User: The target is a CdiI immunity protein domain-containing protein from Moraxella, possibly just one domain of it.

Target sequence: MKKISRNHLEKLYDLETILSYLNPDIISDDVYDKLVHLSFDDYDRIIDIAYANHFESLDDINKNAFKKIINQSLNELSDEDIDYIFQSTTYFPMENSENHQFVKNLLLTIKDRFDWI

Starting nanobody sequence: QVKLEESGGGSVQTGGSLRLTCAASGRGVGSLPMGWFRQAPGKEREFVSGIIWSGDTLGYADSVKGRFTISRDNAKNTVDLQMNSLKPEDTAIYYCAAKRGLRGWDSPEGYNYWGQGTQVTVSS

In silico complex, binder last:
């Protein structure tokens, strides 16, 4: 058993930040009500509801921060890390046994929709 | 729906050891960050130690570092606190807690689920 490294912990925090847009304890009841009826593979609609308004209004500093977070999460976190962060936050009904695949597809779709990522 | 139950508390002399066990049940509990907290008479509840799903340790309070060891067994759904070299100032009610999300693991305000507590008394 070892202490988690600070660098690894920060990457997990960063993934938690990008997934907080789906966290029912943080998002408004209106956003939650729209999300809970969606299919898990409707990434464009999920993004429209949870991400698009905020992402379209970001300044350059915050764009760079989210660019880093998204690319880091896709390239530097294991499937196990992604699964556990998603499961620990319970952001959607977890009907799917491979949460990392949902998260990766969501982030790739965000990356495709926003040219500054 | 997460339920936490502490056991292993009791009375020991200074220099003694105790092992606390938190039995956890409920959907998804194996994914939750978990921690031990304690509350001495007249004091605020304070962080003792935290652990994540992999068994990696988040940290220890300075006052217990080197004496206490947190561990996790996801097959049994337990989190243990091995307490060695106990001192009278370790006397407190010890609480197991579980948290949705990772941020704020060292603060009691961020934890969603709590056990009933188990008394630890260390006599001189």

Where is the site, and how does the nanobody meet it?

Expert: The site spans the target's N-terminal loop, the helical stretches L9 to T17 and E80 to S88, and neighboring loops. All three of the nanobody's CDR loops reach it. Its numbering is sequential along the chain, with no antibody scheme. Every structure and binding outcome here is computed, and none is measured.

User: Each round mutates the baseline, the best design so far. What does R103K do?

Expert: It is predicted to be harmless, with no real gain, so the baseline stays. In CDR3, arginine packs on target Y13 and hydrogen-bonds to its backbone, to T17 and, through its own backbone, to E16. Lysine loses the Y13 bond but keeps the rest and adds packing on E16, while binder R27 gains a salt bridge to target E95. Either long, positive side chain seems to suit this acidic stretch.

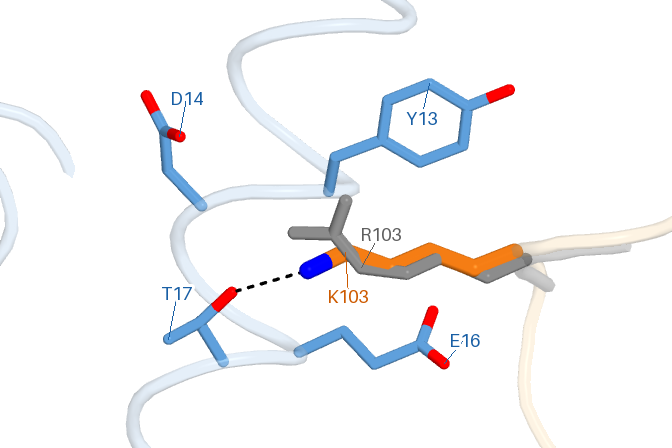
R103K beside target Y13, D14, E16 and T17, with the old side chain gray, the new one orange and target residues blue. Throughout, dashed lines are the polar contacts of just the one model drawn; a bond that most other predictions lack is treated as absent in the text.

User: What about T57N?

Expert: This mutation is predicted to be helpful and enters the baseline. Both residues at this CDR2 position form backbone-to-backbone hydrogen bonds with target K2 and I4. Asparagine also packs on K3, and binder W105 gains packing on target L9. Without threonine's branch near the backbone, the loop may fit more snugly.

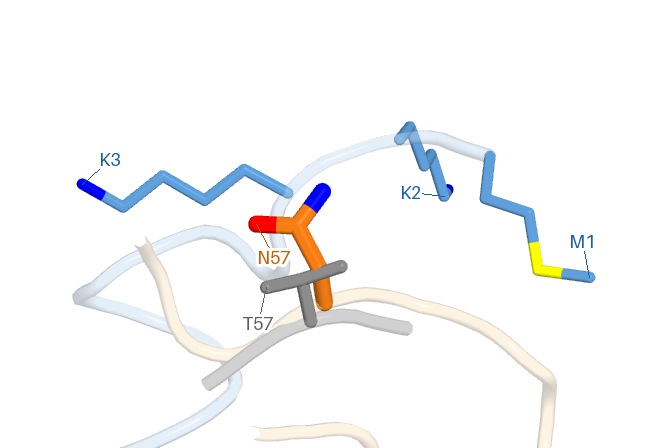
T57N with target M1, K2 and K3.

User: And S31D/G55R/D56E?

Expert: Together they are predicted to be very harmful, and no reliable pose emerges. In the baseline, CDR1's S31 packs on target Y84 and Q87 and hydrogen-bonds to Q87. In CDR2, G55 grazes target M1, and D56 rests on K2 and I4. New charge or bulk could disturb either patch, but the effects cannot be separated.

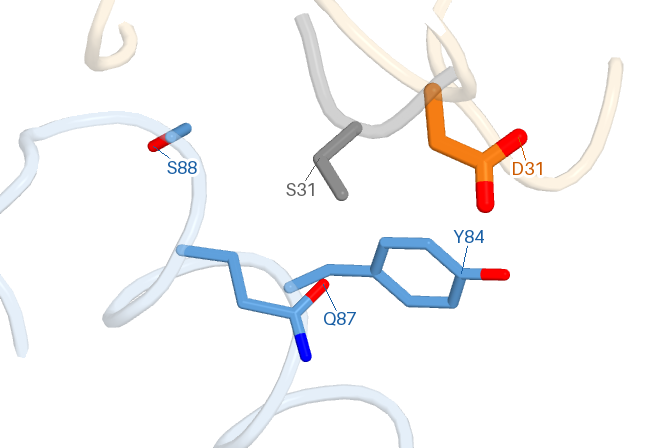
S31D laid onto the earlier design's pose, with target Y84, Q87 and S88.

User: How does R100K/G101I/D106E fare?

Expert: This CDR3 set is predicted to be helpful and becomes the baseline. Position 100 gives up a salt bridge to target D25 and makes a backbone hydrogen bond to S88, previously G101's partner. I101 brushes target E16, N23, T89 and Y91, and E106 brushes Y13, where D106 has no steady contact. Binder W53 also gains a hydrogen bond to target D81. The loop may sit better, though no single mutation can take the credit.

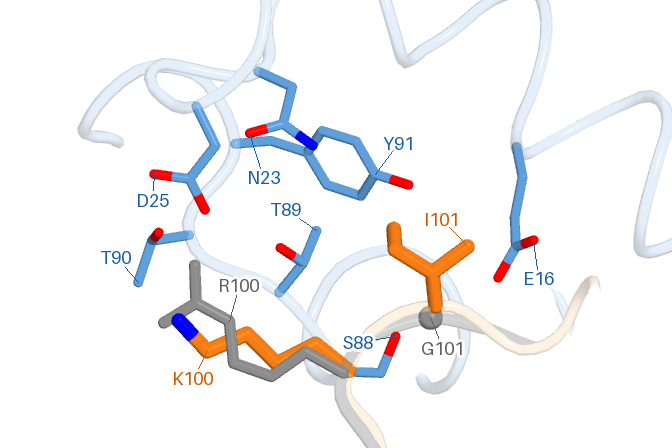
R100K and G101I with target E16, N23, D25, S88, T89, T90 and Y91.

User: What happens with L32N/D56N/N57R?

Expert: The combination is predicted to be severely harmful, leaving the placement uncertain. It turns CDR1's L32, which packs on target S88, into a polar residue. It also removes a negative charge and adds a positive one beside target K2 and K3, so repulsion is one possible cause.

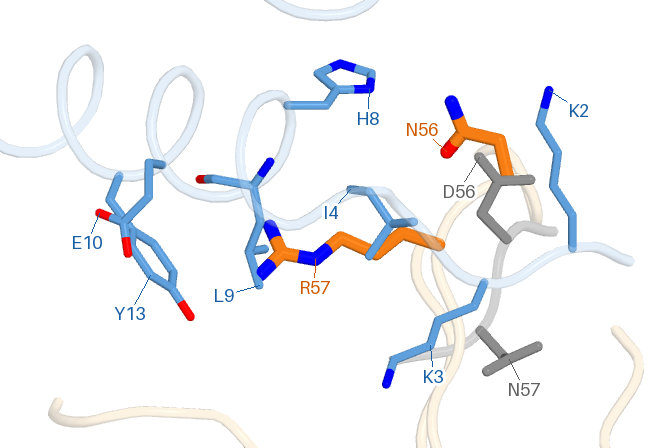
N57R and D56N laid onto the earlier design's pose, with target K2, K3, I4, H8, L9, E10 and Y13.

User: And P33A/I52D?

Expert: The pair is predicted to be very harmful, with no dependable pose. Binder P33 has no steady target contact, and I52 only skims target I4 and L12. Proline may help shape CDR1, while aspartate would bring a charge from CDR2 toward hydrophobic side chains. Either could matter.

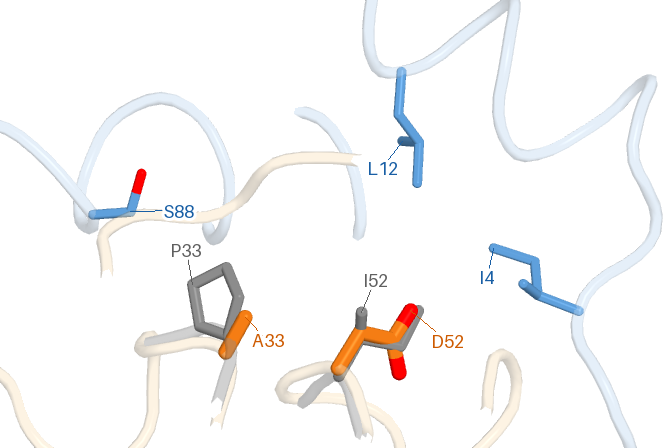
I52D and P33A laid onto the earlier design's pose, with target I4, L12 and S88.

User: What does L58Y do?

Expert: On its own, it is predicted to be highly harmful. The CDR2 leucine lightly touches target I4 and L9, whereas the tyrosine variant has no convincing placement. The ring may be too large for this spot beside the backbone pairing at position 57.

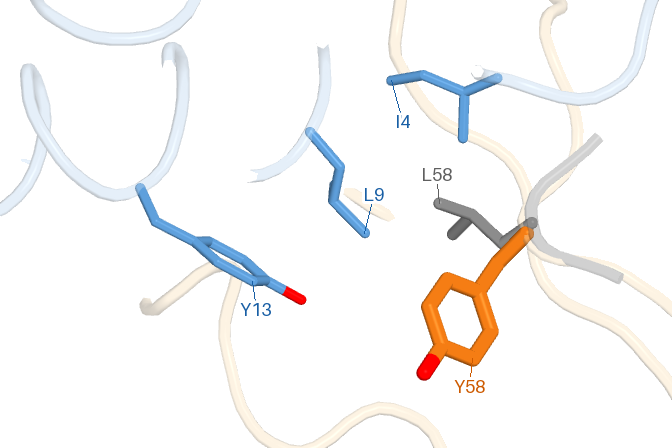
L58Y with target I4, L9 and Y13.

User: How about G28D/K99L?

Expert: These mutations are predicted to be helpful, and both carry forward. Neither position 28 in CDR1 nor 99 in CDR3 contacts the target steadily, before or after. Binder W53 gains packing on target E80, which suggests an indirect effect on loop shape, but the contacts do not really explain the improvement.

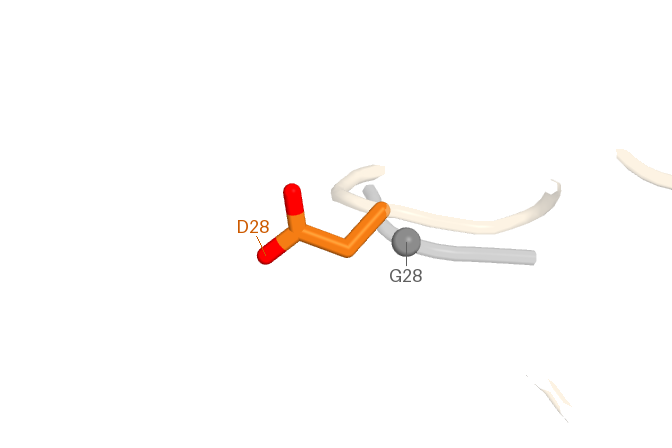
G28D, with no target residue close enough to be drawn.

User: What about N57T?

Expert: Restoring threonine is predicted to be strongly harmful. The backbone bonds to target K2 and I4 survive, but packing shifts from K3 to M1. Binder K100 also loses its bond to target S88, and W105 its packing on L9. As with T57N, asparagine comes out ahead, perhaps because it helps seat the whole nanobody.

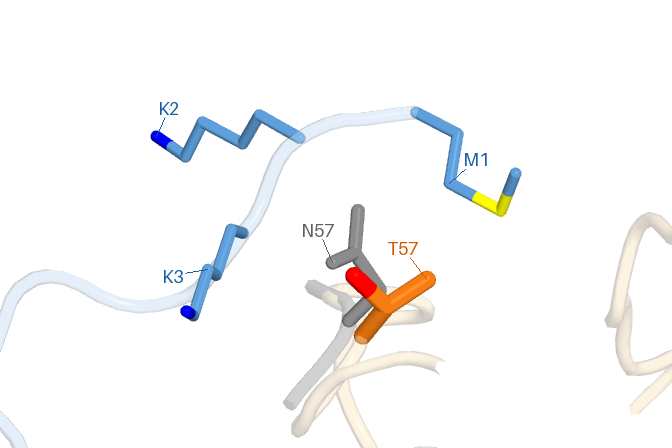
N57T with target M1, K2 and K3.

User: And L32R/R103Y?

Expert: This pair is predicted to be very harmful, and the complex has no trustworthy pose. A long, charged side chain replaces the leucine against target S88. Tyrosine removes the positive charge near E16 and may not reproduce R103's bonds to Y13 and T17. Either change could be responsible.

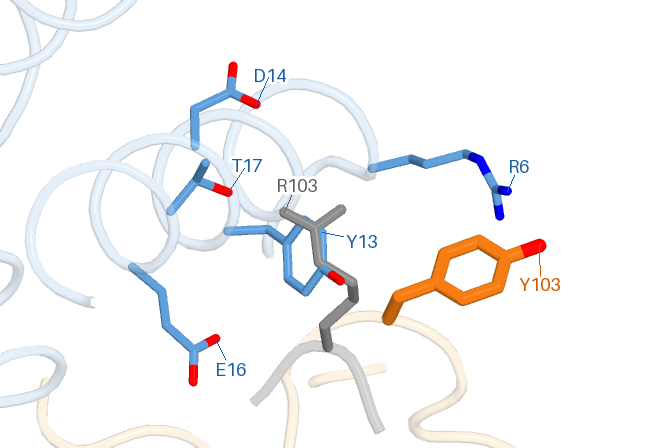
R103Y with target R6, Y13, D14, E16 and T17.

User: How does G30P/G55F/K100Q turn out?

Expert: All together, they are predicted to be severely harmful, with no settled pose. The binder's glycines only graze the target, G30 at Y84 and G55 at M1, but may allow turns that proline and phenylalanine resist. Glutamine also replaces K100, which in this baseline packs on target T89 besides bonding to S88.

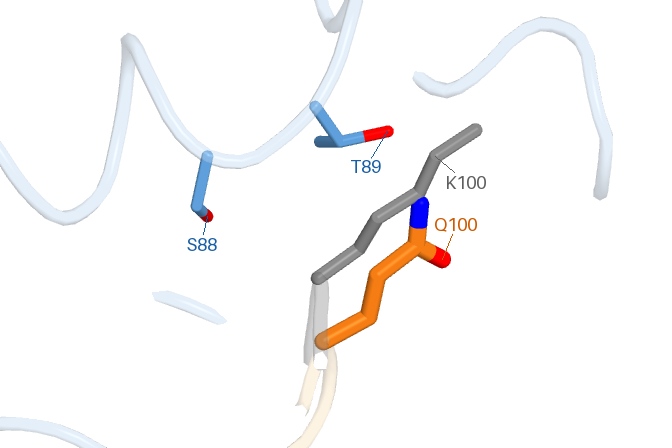
K100Q laid onto the earlier design's pose, with target S88 and T89.

User: What about N57T/R103S/W105Y?

Expert: The set is predicted to be highly harmful and yields no reliable placement. N57T is already unfavorable alone, so the other mutations cannot be judged. In the baseline, R103 and W105 both pack on and hydrogen-bond to target Y13, and W105 also reaches L9. Smaller side chains would probably cover less of that helix.

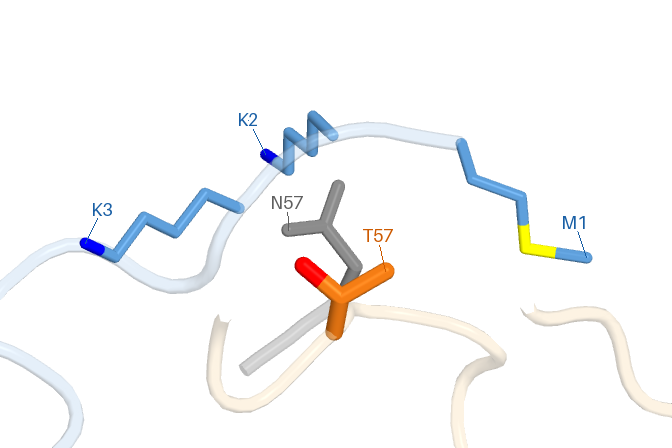
N57T with target M1, K2 and K3.

User: And L32S/K100Y/L102H?

Expert: These are predicted to be very harmful, leaving the pose unresolved. CDR3's L102 nestles among target L9, L12, Y13 and I85, with its backbone bonded to E16. Polar histidine plausibly suits that hydrophobic pocket poorly, though the binder side chains at S88 and T89 change too.

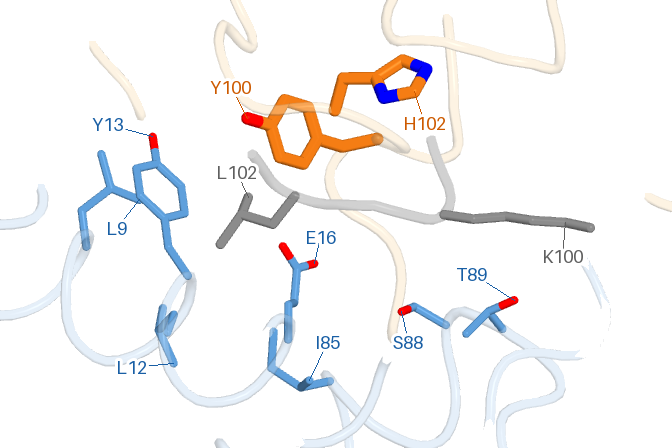
L102H and K100Y laid onto the earlier design's pose, with target L9, L12, Y13, E16, I85, S88 and T89.

User: What does S54G/I101N do?

Expert: It is predicted to be strongly harmful, with no credible pose. Binder S54 has no steady target contact, and I101 only brushes target E16, N23, T89 and Y91. Glycine might loosen CDR2, or asparagine reshape CDR3, but such faint contacts leave the loss unexplained.

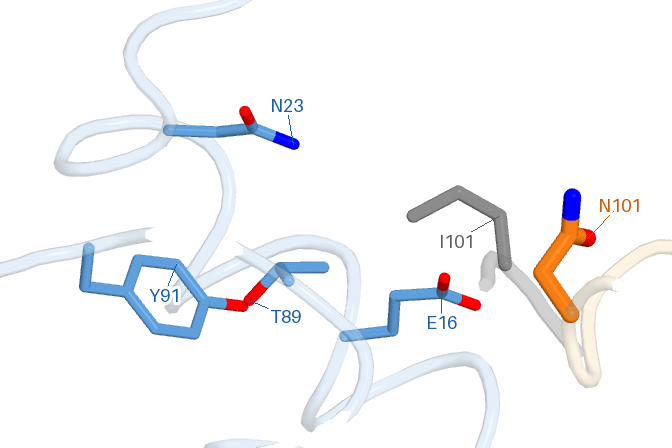
I101N with target E16, N23, T89 and Y91.

User: How about D56E/K100F/I101L?

Expert: This trio is predicted to be very harmful. Binder E56 keeps the packing on target I4 but loses K2, and F100 keeps the backbone bond to S88 but loses T89. L101 remains a light contact, trading Y91 for S88. Thinner packing on both sides may contribute, though even similar-looking swaps cannot be cleared here.

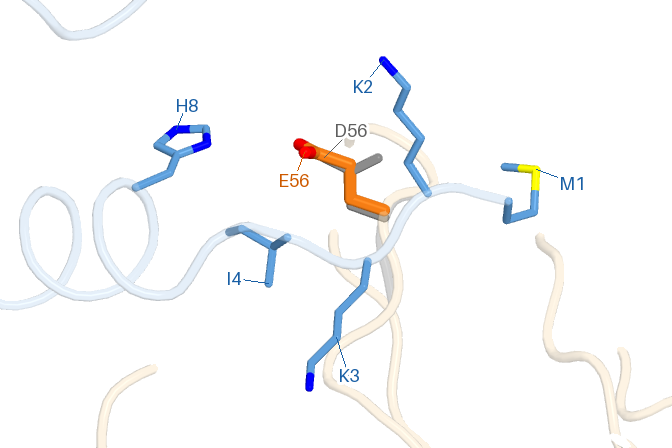
D56E with target M1, K2, K3, I4 and H8.

User: And N57G/K100R?

Expert: The pair is predicted to be severely harmful. Binder G57 retains the backbone bonds to target K2 and I4 but has no side chain to lay on K3. R100 adds a hydrogen bond to the S88 backbone yet loses T89, and binder W53 leaves target E80. The extra bond apparently does not make up for the lost packing.

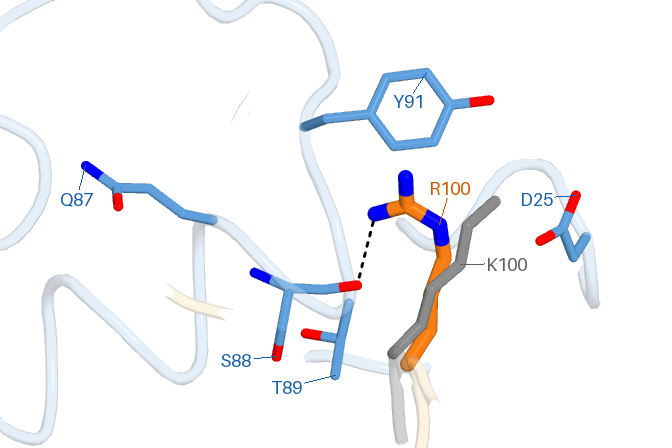
K100R with target D25, Q87, S88, T89 and Y91.

User: Which design is best overall?

Expert: It is the baseline carrying G28D/T57N/K99L/R100K/G101I/D106E, predicted to bind far better than the start, with a confidently modelled interface.

Its sequence: QVKLEESGGGSVQTGGSLRLTCAASGRDVGSLPMGWFRQAPGKEREFVSGIIWSGDNLGYADSVKGRFTISRDNAKNTVDLQMNSLKPEDTAIYYCAALKILRGWESPEGYNYWGQGTQVTVSS

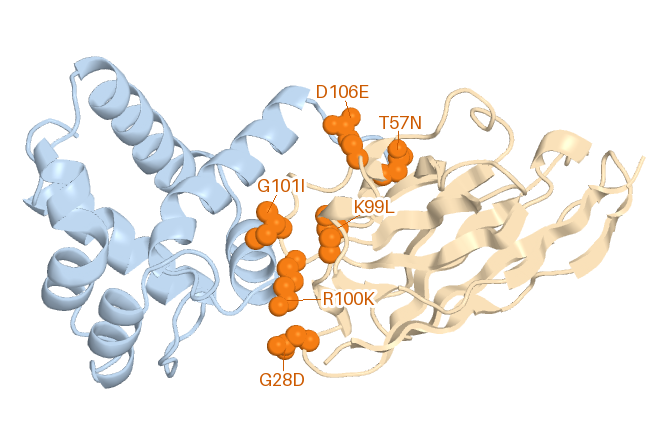
The whole final complex, with the target pale blue, the binder pale orange and side chains that differ from the start as orange spheres.

User: What does this target want from a binder?

Expert: The predictions favor hydrophobic packing between the target's helices, flanked by backbone hydrogen bonds. Binder L102 fills the pocket of L9, L12, Y13 and I85. The large W53 ring covers target L12, E80, Y84 and I85 and bonds to D81, while W105 lies on L9 and Y13. Binder 103 suits a long, positive residue, arginine or lysine, near target E16 and T17.

At the target's N-terminus, the predictions favor backbone pairing with K2 and I4, with asparagine at binder 57 packing on K3, flanked by D56 and L58. Around target Y84, S88 and T89, they favor keeping binder S31, L32 and K100, although those are only ever changed in combination.

The clearest things to avoid are threonine at 57 and tyrosine at 58. Polar or charged replacements at 32, 52 and 102, and bulk at 55, also look unfavorable, on weaker evidence from combined mutations.